# Antibody Fv variants against Micromonospora spore-associated protein A

Target, spore-associated protein A (possibly a single domain of it): MIERACRGALTVAVLTTAGLAVAAPARAAQADITVTSASAVTVYQLQVNGTVTCTGSTGAAHLSVSATQVLPFSFGTASMDVPCANGPVAWEILIFSGFGWQSFHQVIVNAQMTDDVQGADSTSGNWWA

Starting Fv: VH: QVQLQESGPGLVKPSETLSLTCTVSGFLIPRDTLHWVRQAPGKGLEWLGVIFFSVLTVYNTPFTSRLTISVDTSKNQFSLKLSSVTAADTAVYYCARNDYRVFGHWGQGTLVTVSS VL: EIVLTQSPDFQSVTPKEKVTITCRASQSVDSYLHWYQQKPDQSPKLLIKHASTLHSGIPSRFSGSGSGTDFTLTINSLEAEDAATYYCQQSYSPQQTFGQGTKLEIK

In silico complex, binder last:
């Protein structure tokens, strides 16, 4: 039973006809990303801060963060790696836009993470840049 | 120094796809975003679209069904494809670098004629 | 879509006179309005950025003013080499737009 298309159903298991699977209790791999602030620190650079949690991974969380201002329009994206740890790890990223960032205007931030054990999470929100 | 150079066929038949390439050299990013602009003979400048960091494109509304802007990072090129062309698509096509919302660097332009 | 309307479409001018070209936006663009010069068979050239900032290398006889919806490009003492077509451009919205252009010729 492949869980590739999960529609809120819970099961299964391995691809086996044996019908009996003993799953060892896996430590729940936790993949979680938050955004805590966004502010224009220069005309061209938006600083975004947040946390990432990636338990069960010994590598890094791969972050992709994008930001948009609607009017006047601006857009930028950046990525970084953050070492995984047991518990939240703070991160900070600078997002460049050649359109520039407007202080004291709303910015929409989308942040995504993946880790090396198929963990993934995403978040979005509005901040006052 | 920053250079942008448009290239592609100068003649395209009606109903076919116009394909252009902009080759970039001397280009120092981080604040740059690439645009396509065209100018029909004797007419004004018409903005076609922009690509941000290979991930977001914004097209001028009349072109959203026919226009594709893309990047080949291995060749430092970005490209334009305009499908289903007519004589109204005859124009000089420019690529341009964005620098804080202005077009400070332009390619020399390439004329594309749509004719049988 | 933000429409930019330039005035006049065409002007024949005498050297050393002052020239004024206007650009009106269909809605506010704050200061995100820029001016370009284009000579025949050439790429456009940036003159004024952000309504009033002279681009590097542009002669001081060029100036820009305005904010919101009404903008002006001024050539304070016209030179023969200023015969060209002038365009305004806004970068306030995601979709960029140009004015229809103003052609200047020398009498």
């Amino acid at each position: 039973m492949i869980e590739r298309a999960c529609r809120g159903a819970l099961t299964v298991a391995v691809l086996t006809t044996a019908g009996l699977a003993v799953a060892a209790p896996a430590r729940a791999a936790q993949a979680d990303i938050t955004v805590t602030s966004a502010s224009a620190v220069t005309v061209y650079q938006l600083q975004v801060n947040g946390t990432v949690t990636c338990t069960g991974s010994t590598g890094a969380a791969h972050l992709s963060v994008s930001a948009t201002q609607v009017l006047p329009f601006s857009f930028g994206t950046a990525s970084m790696d953050v070492p995984c740890a047991n518990g939240p790890v703070a991160w900070e990223i600078l997002i460049f836009s050649g359109f520039g960032w407007q202080s004291f205007h709303q910015v929409i931030v989308n942040a995504q993470m993946t880790d090396d054990v198929q963990g993934a999470d995403s978040t979005s929100g509005n901040w006052w840049a | 120094q920053v250079q942008l150079q448009e290239s592609g066929p100068g003649l395209v038949k009606p109903s076919e796809t116009l394909s252009l390439t902009c080759t970039v050299s001397g280009f120092l990013i981080p604040r740059d975003t690439l645009h396509w602009v065209r100018q029909a003979p004797g007419k004004g400048l018409e903005w076609l679209g922009v690509i941000f960091f290979s991930v977001l494109t914004v097209y001028n509304t009349p072109f959203t069904s026919r226009l594709t802007i893309s990047v080949d990072t291995s060749k430092n090129q970005f490209s334009l494809k305009l499908s289903s062309v007519t004589a109204a698509d005859t124009a000089v096509y420019y690529c341009a670098r964005n620098d804080y919302r202005v077009f400070g660097h332009w390619g020399q332009g390439t004329l594309v004629t749509v004719s049988s | 879509e933000i429409v930019l309307t330039q005035s006049p479409d065409f002007q024949s001018v005498t050297p050393k006179e002052k020239v004024t070209i206007t650009c009106r936006a269909s809605q506010s663009v704050d200061s995100y309005l820029h001016w370009y010069q284009q000579k025949p068979d050439q790429s456009p050239k940036l003159l004024i950025k952000h309504a009033s900032t002279l681009h590097s290398g542009i002669p001081s006889r060029f100036s820009g003013s305005g904010s919101g919806t009404d903008f002006t490009l001024t050539i304070n003492s016209l030179e023969a080499e200023d015969a060209a077509t002038y365009y305004c451009q806004q970068s306030y919205s995601p979709q960029q737009t140009f004015g229809q252009g103003t052609k200047l010729e020398i009498k």

The site was largely hydrophobic and rich in aromatic residues. It included target strand residues F75, G76, T77 and F96, and loop residues Y44, V70 to F73, S97 to F99, and Q102. Binder residues carry the label VH or VL, and numbering runs sequentially along each chain rather than following an antibody scheme. Every structure and every gain, loss or tie described here was computed, not measured.

Each variant was compared with the parent sequence, meaning the best design up to that point.

## VH L56->R + VH R101->Y

In the starting Fv, VH L56 in CDR-H2 lay against target F75, while VH R101 in CDR-H3 rested on target F99 and hydrogen-bonded to the backbone of target F73 and F99. The variant ranked far worse and was dropped. It could not be placed reliably on the target. A charge beside an aromatic patch or a rigid ring in CDR-H3 may have been responsible.

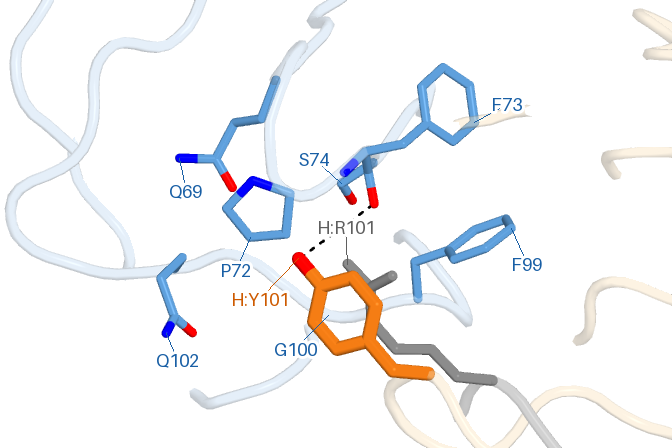
VH R101->Y, with the old side chain in gray, the new one in orange, and target residues including F73, F99 and Q102 in blue. Dashes in these pictures mark polar contacts in a single prediction; the text goes by what most predictions agree on, which may be fewer bonds.

## VH R31->G + VL Y92->D

VH R31 in CDR-H1 only grazed target F96. VL Y92 in CDR-L3 covered target L71 and P72 and shared a backbone hydrogen bond with target F73. Predicted binding was greatly reduced, so the parent sequence stayed. No dependable binding mode emerged. Aspartate would be a poor cover for leucine and proline, although the glycine may also have contributed.

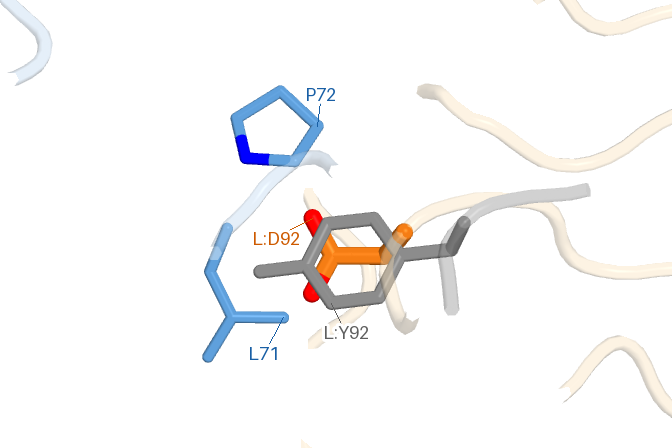
VL Y92->D beside target L71 and P72.

## VH N98->F

VH N98 in CDR-H3 touched target F99. With phenylalanine there, the Fv was predicted to bind more tightly and became the parent sequence. The new ring met both target G98 and F99, and neighboring VH D99 gained packing and a hydrogen bond with target Y44. A larger, nonpolar side chain probably suited this glycine and phenylalanine surface better than a small amide.

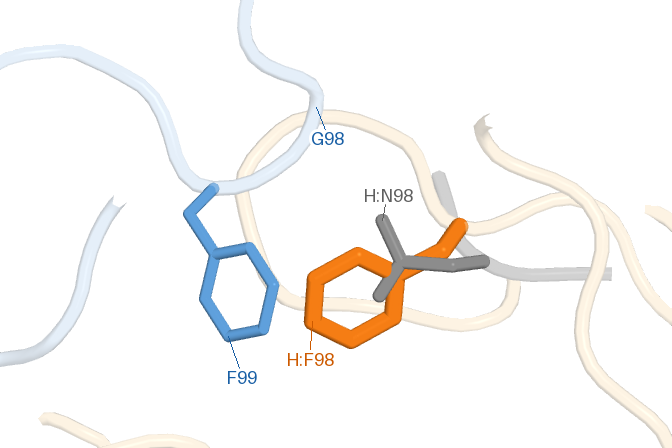
VH N98->F with target G98 and F99.

## VH F52->I + VL P94->A

VH F52 in CDR-H2 sat among target F73, F75 and F99, and VL P94 in CDR-L3 touched target F73. This variant ranked better, and both substitutions were carried forward. VH I52 retained target F75 and F99, VL A94 still met target F73, and VH F53 now reached target G76. Smaller side chains may have let the loops settle against the aromatic cluster, but neither substitution was tested alone.

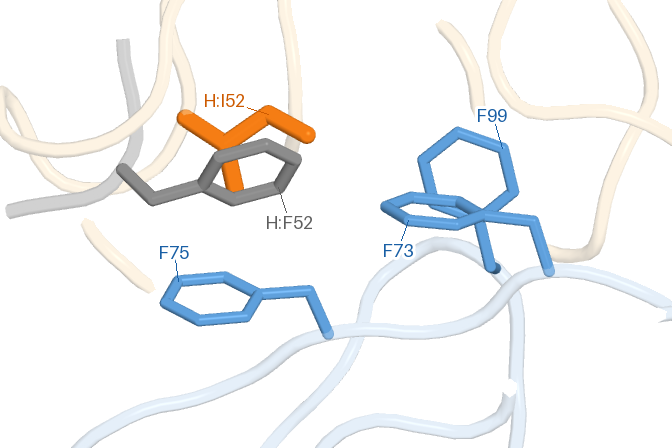
VH F52->I with target F73, F75 and F99.

## VH L56->W + VH D99->F

VH L56 contacted target F75, and VH D99 both touched and hydrogen-bonded to target Y44. The result was a much poorer predicted binder and was set aside. VH W56 remained on target F75, while VH F99 lay against target Y44 and F96 without the hydrogen bond. Losing that bond, or accommodating a bulky tryptophan, may have outweighed the added nonpolar contact.

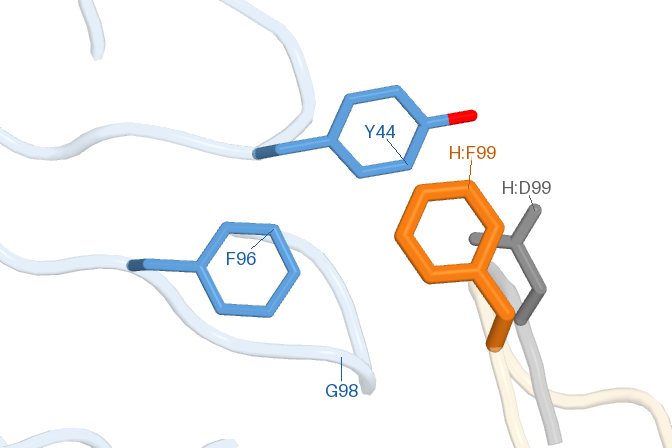
VH D99->F near target Y44, F96 and G98.

## VH R101->A

VH R101 lay along target F99 and bonded to the backbone of target F73 and F99. The alanine variant was predicted to bind more weakly and was not kept. VH A101 made only a main-chain hydrogen bond with target G98. Elsewhere, VL Y32 gained packing against target Q102 and VH R31 left target F96. A methyl group was probably too short to replace arginine's contact with target F99.

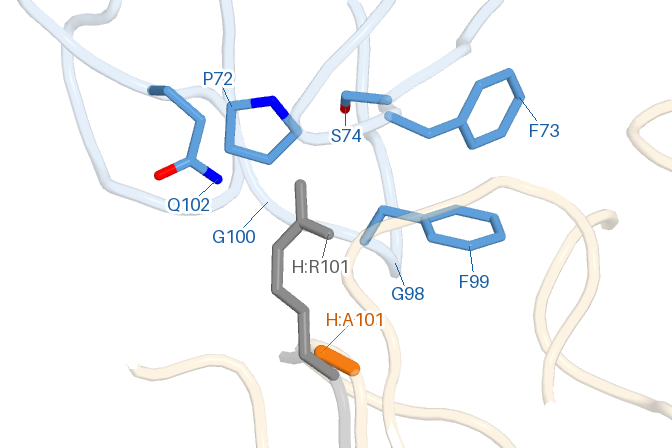
VH R101->A with target residues including F73, G98 and F99.

## VH D32->P + VL S93->Y

Both residues were peripheral: VH D32 brushed target F96, and VL S93 made glancing contact with target L71, F73 and F99. Predicted binding was essentially unchanged, and the parent sequence was retained. VH P32 stayed at the fringe of target F96, while VL Y93 settled against target L71. That extra packing apparently added little, unless the two substitutions offset each other.

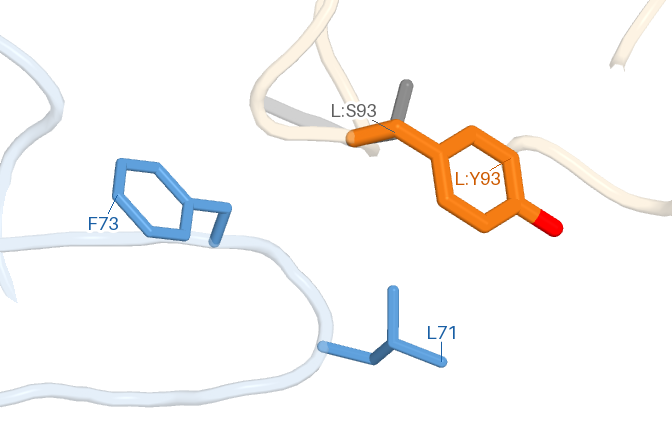
VL S93->Y beside target L71 and F73.

## VH R31->K

In the parent sequence, VH R31 leaned on target F96. The lysine variant ranked about the same and was not adopted. VH K31 kept the positive charge but had no lasting contact with the target, suggesting that this contact with target F96 was dispensable.

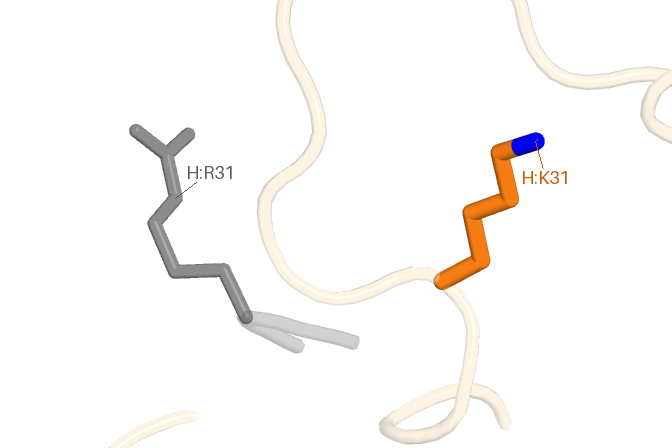
VH R31->K, with the old binder overlaid on the new pose and no target residue near enough to draw.

## VH F98->K + VH D99->E

VH F98 covered target G98 and F99, and VH D99 held target Y44 through packing and a hydrogen bond. The pair sharply reduced predicted binding and was discarded. VH K98 touched only target F99, while VH E99 lost target Y44 and just skimmed target G98. Lysine likely matched the nonpolar surface poorly, and the longer glutamate may not have fitted where aspartate did.

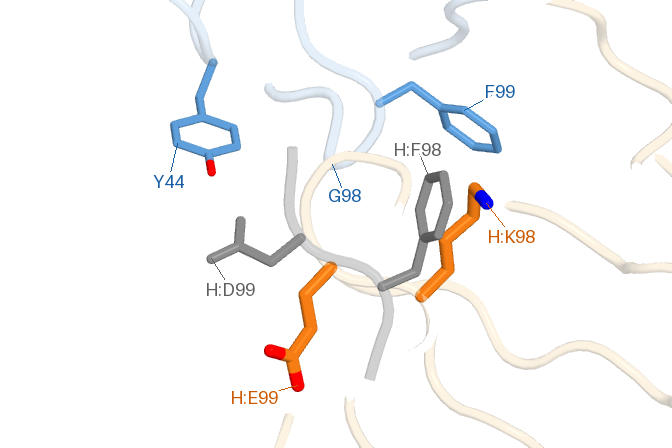
VH F98->K + VH D99->E with target Y44, G98 and F99.

## VH Y100->D + VH R101->H

VH Y100 lay against target V43, Y44 and G100, with a main-chain hydrogen bond to target G98. VH R101 touched target F99 and bonded to the backbone of target F73 and F99. The variant ranked far below the parent sequence, which stood. VH D100 kept only the main-chain bond, and VH H101 held target F99 but lost target F73. Removal of the tyrosine's broad packing surface was a plausible cause, though the histidine's share could not be separated.

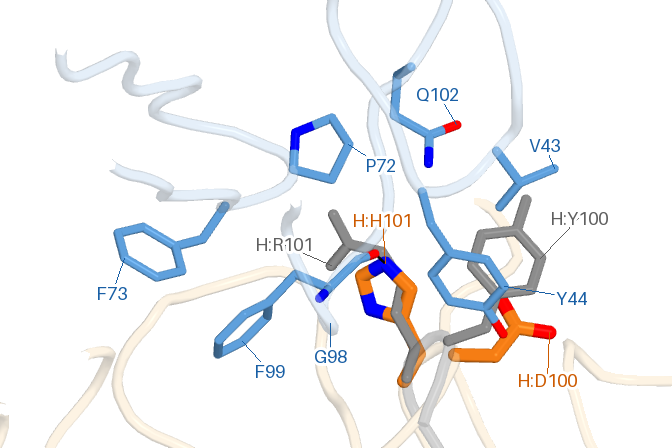
VH Y100->D + VH R101->H with target residues including V43, Y44, F73 and F99.

## VH L56->Y + VL A94->G

VH L56 rested on target F75, and VL A94 on target F73. This Fv was predicted to bind much more weakly and was not taken further. It adopted a different pose, with VH Y56 on target F96 and the VL G94 backbone hydrogen-bonded to target Y44 and F99. Added bulk in CDR-H2, or a lost methyl group and greater flexibility in CDR-L3, may have undermined the earlier arrangement.

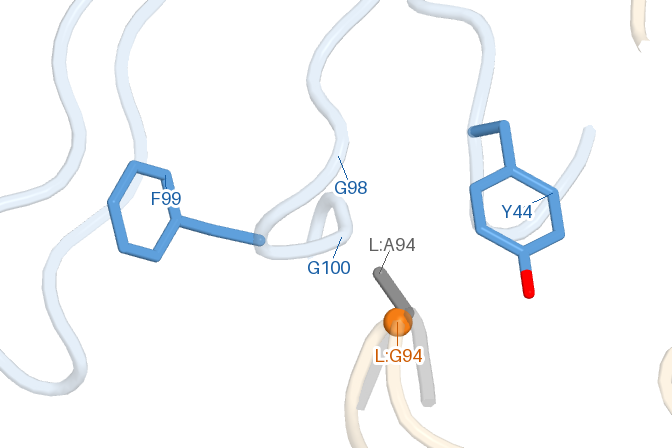
VL A94->G near target Y44, G98, F99 and G100, with the old binder overlaid on the new pose.

## VH F53->Y + VH R101->I

VH F53 in CDR-H2 contacted target G76, T77 and F96. VH R101 still lay on target F99 and bonded to the backbone there and at target F73. Predicted binding improved, and the variant became the parent sequence.

The pose shifted. VH Y53 lay over target F75 and G76 and hydrogen-bonded to the backbone of target G98, while VH I101 packed against target F99. VH T33 gained contact with target F99, and VH Y100 packed against target G98. Meanwhile, VH R31 left target F96 and VH D99 left target Y44. The tyrosine's new bond and nonpolar packing around target F99 may together have more than repaid the lost hydrogen bonds.

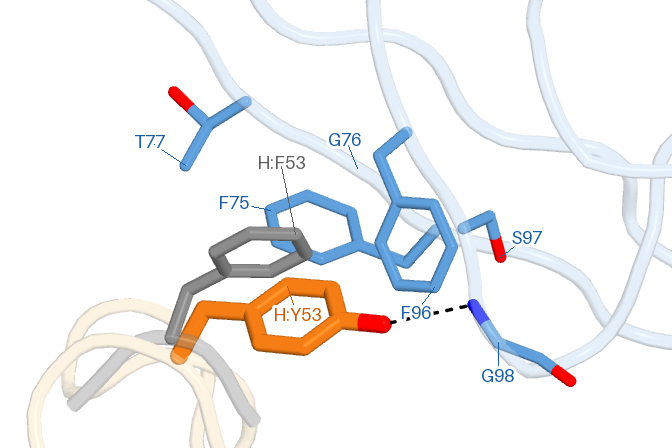
VH F53->Y with target residues including F75, G76, F96 and G98.

## VH Y53->R + VL Y92->N

VH Y53 spanned target F75 and G76 and bonded to target G98. VL Y92 covered target L71 and P72, its backbone paired with that of target F73. The variant was a far poorer predicted binder, so both tyrosines stayed. Its pose was too uncertain to assign contacts. Replacing rings with strongly polar side chains probably removed useful packing on one or both chains.

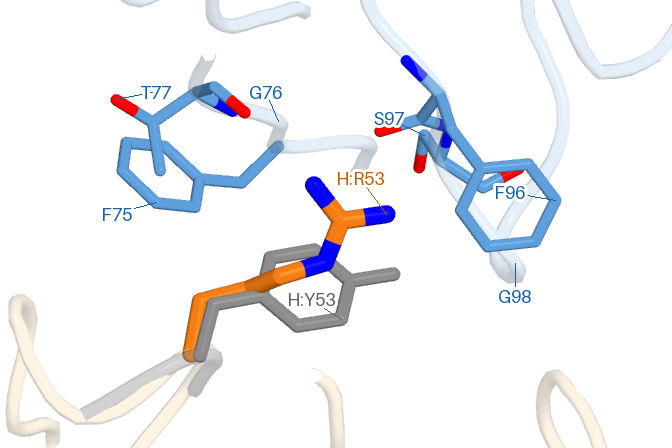
VH Y53->R overlaid on the earlier design's pose, near target residues including F75, G76 and G98.

## VH R31->D

In this parent sequence, VH R31 had no persistent contact with the target. The aspartate variant ranked far worse, and arginine was retained. VH D31 had no persistent contact either, so the contacts did not explain the result. Since lysine had been tolerated earlier, charge reversal may have altered longer-range electrostatics or the shape of CDR-H1.

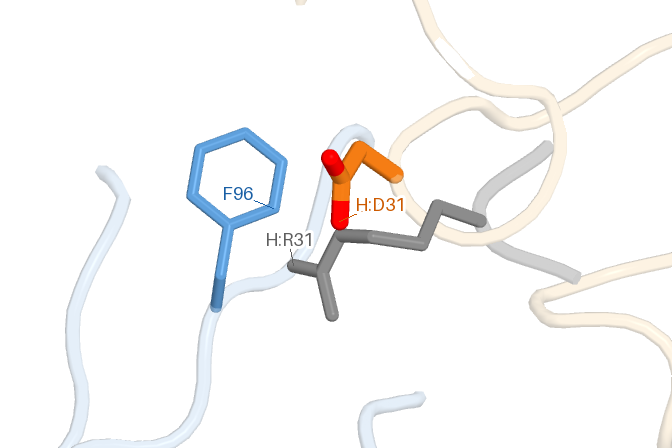
VH R31->D with target F96.

## VH I52->F + VH I101->Y

VH I52 now touched target F73, F75 and F99, and VH I101 touched target F99. Predicted binding was strongly reduced, and neither substitution was kept. VH F52 met the same residues, while VH Y101 added target P72 and a hydrogen bond to the backbone of target F73. However, the pose shifted: VH T33 lost target F99, and VH Y100 traded packing against target G98 for a main-chain bond. One or both rings may have crowded the aromatic cluster.

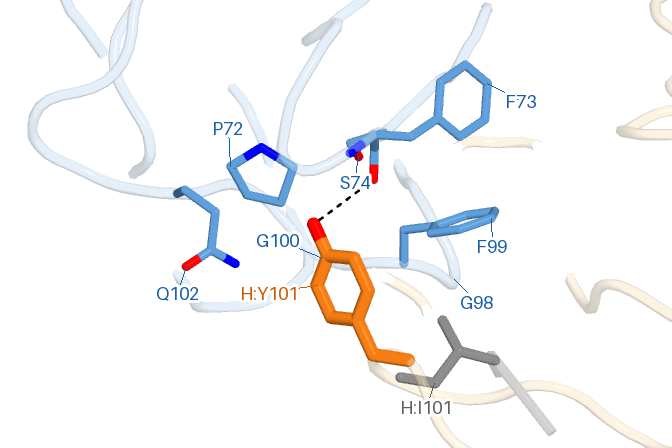
VH I101->Y with target residues including P72, F73 and F99.

## VH F52->I + VH F53->Y + VH N98->F + VH R101->I + VL P94->A

The best design overall carried these five substitutions. It ranked far better than the starting Fv, and its interface was predicted with confidence.

Final Fv: VH: QVQLQESGPGLVKPSETLSLTCTVSGFLIPRDTLHWVRQAPGKGLEWLGVIIYSVLTVYNTPFTSRLTISVDTSKNQFSLKLSSVTAADTAVYYCARFDYIVFGHWGQGTLVTVSS VL: EIVLTQSPDFQSVTPKEKVTITCRASQSVDSYLHWYQQKPDQSPKLLIKHASTLHSGIPSRFSGSGSGTDFTLTINSLEAEDAATYYCQQSYSAQQTFGQGTKLEIK

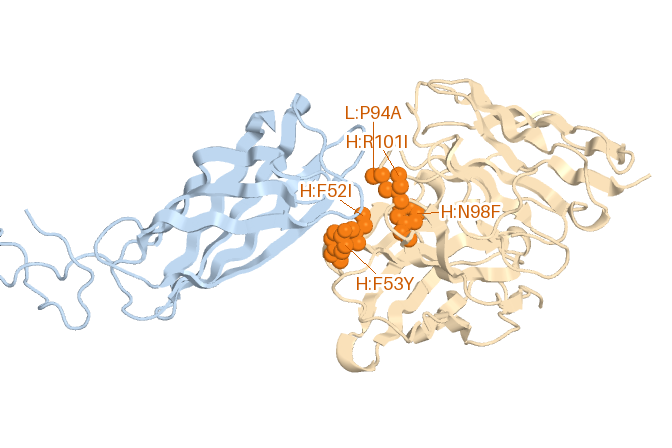
The final complex, with the target in pale blue, the binder in pale orange, and side chains that differ from the start as orange spheres.

## What the predictions favored

The predictions favored close nonpolar packing around target F73, F75 and F99. Aliphatic VH I52, V55, L56 and I101 and small VL A94 supplied much of it, alongside VH T33 and the ring of VH F98, the only substitution to improve the ranking when tested alone. Tyrosines combined packing with hydrogen bonding around this core: VH Y53 at target F75, G76 and G98, VL Y92 at target L71 to F73, and VL Y32 at target P72 and Q102. VH Y100 added packing against target Y44 and G98.

The clearest things to avoid were aspartate at VH 31 and alanine at VH 101. Paired substitutions, whose effects could not be separated, also argued against charged or small polar replacements for VH Y53, VH F98, VH Y100 and VL Y92, and against glycine at VL 94, phenylalanine or glutamate at VH 99, and arginine at VH 56. Although the site was aromatic, the predictions favored branched aliphatic side chains over rings at VH 52, 56 and 101.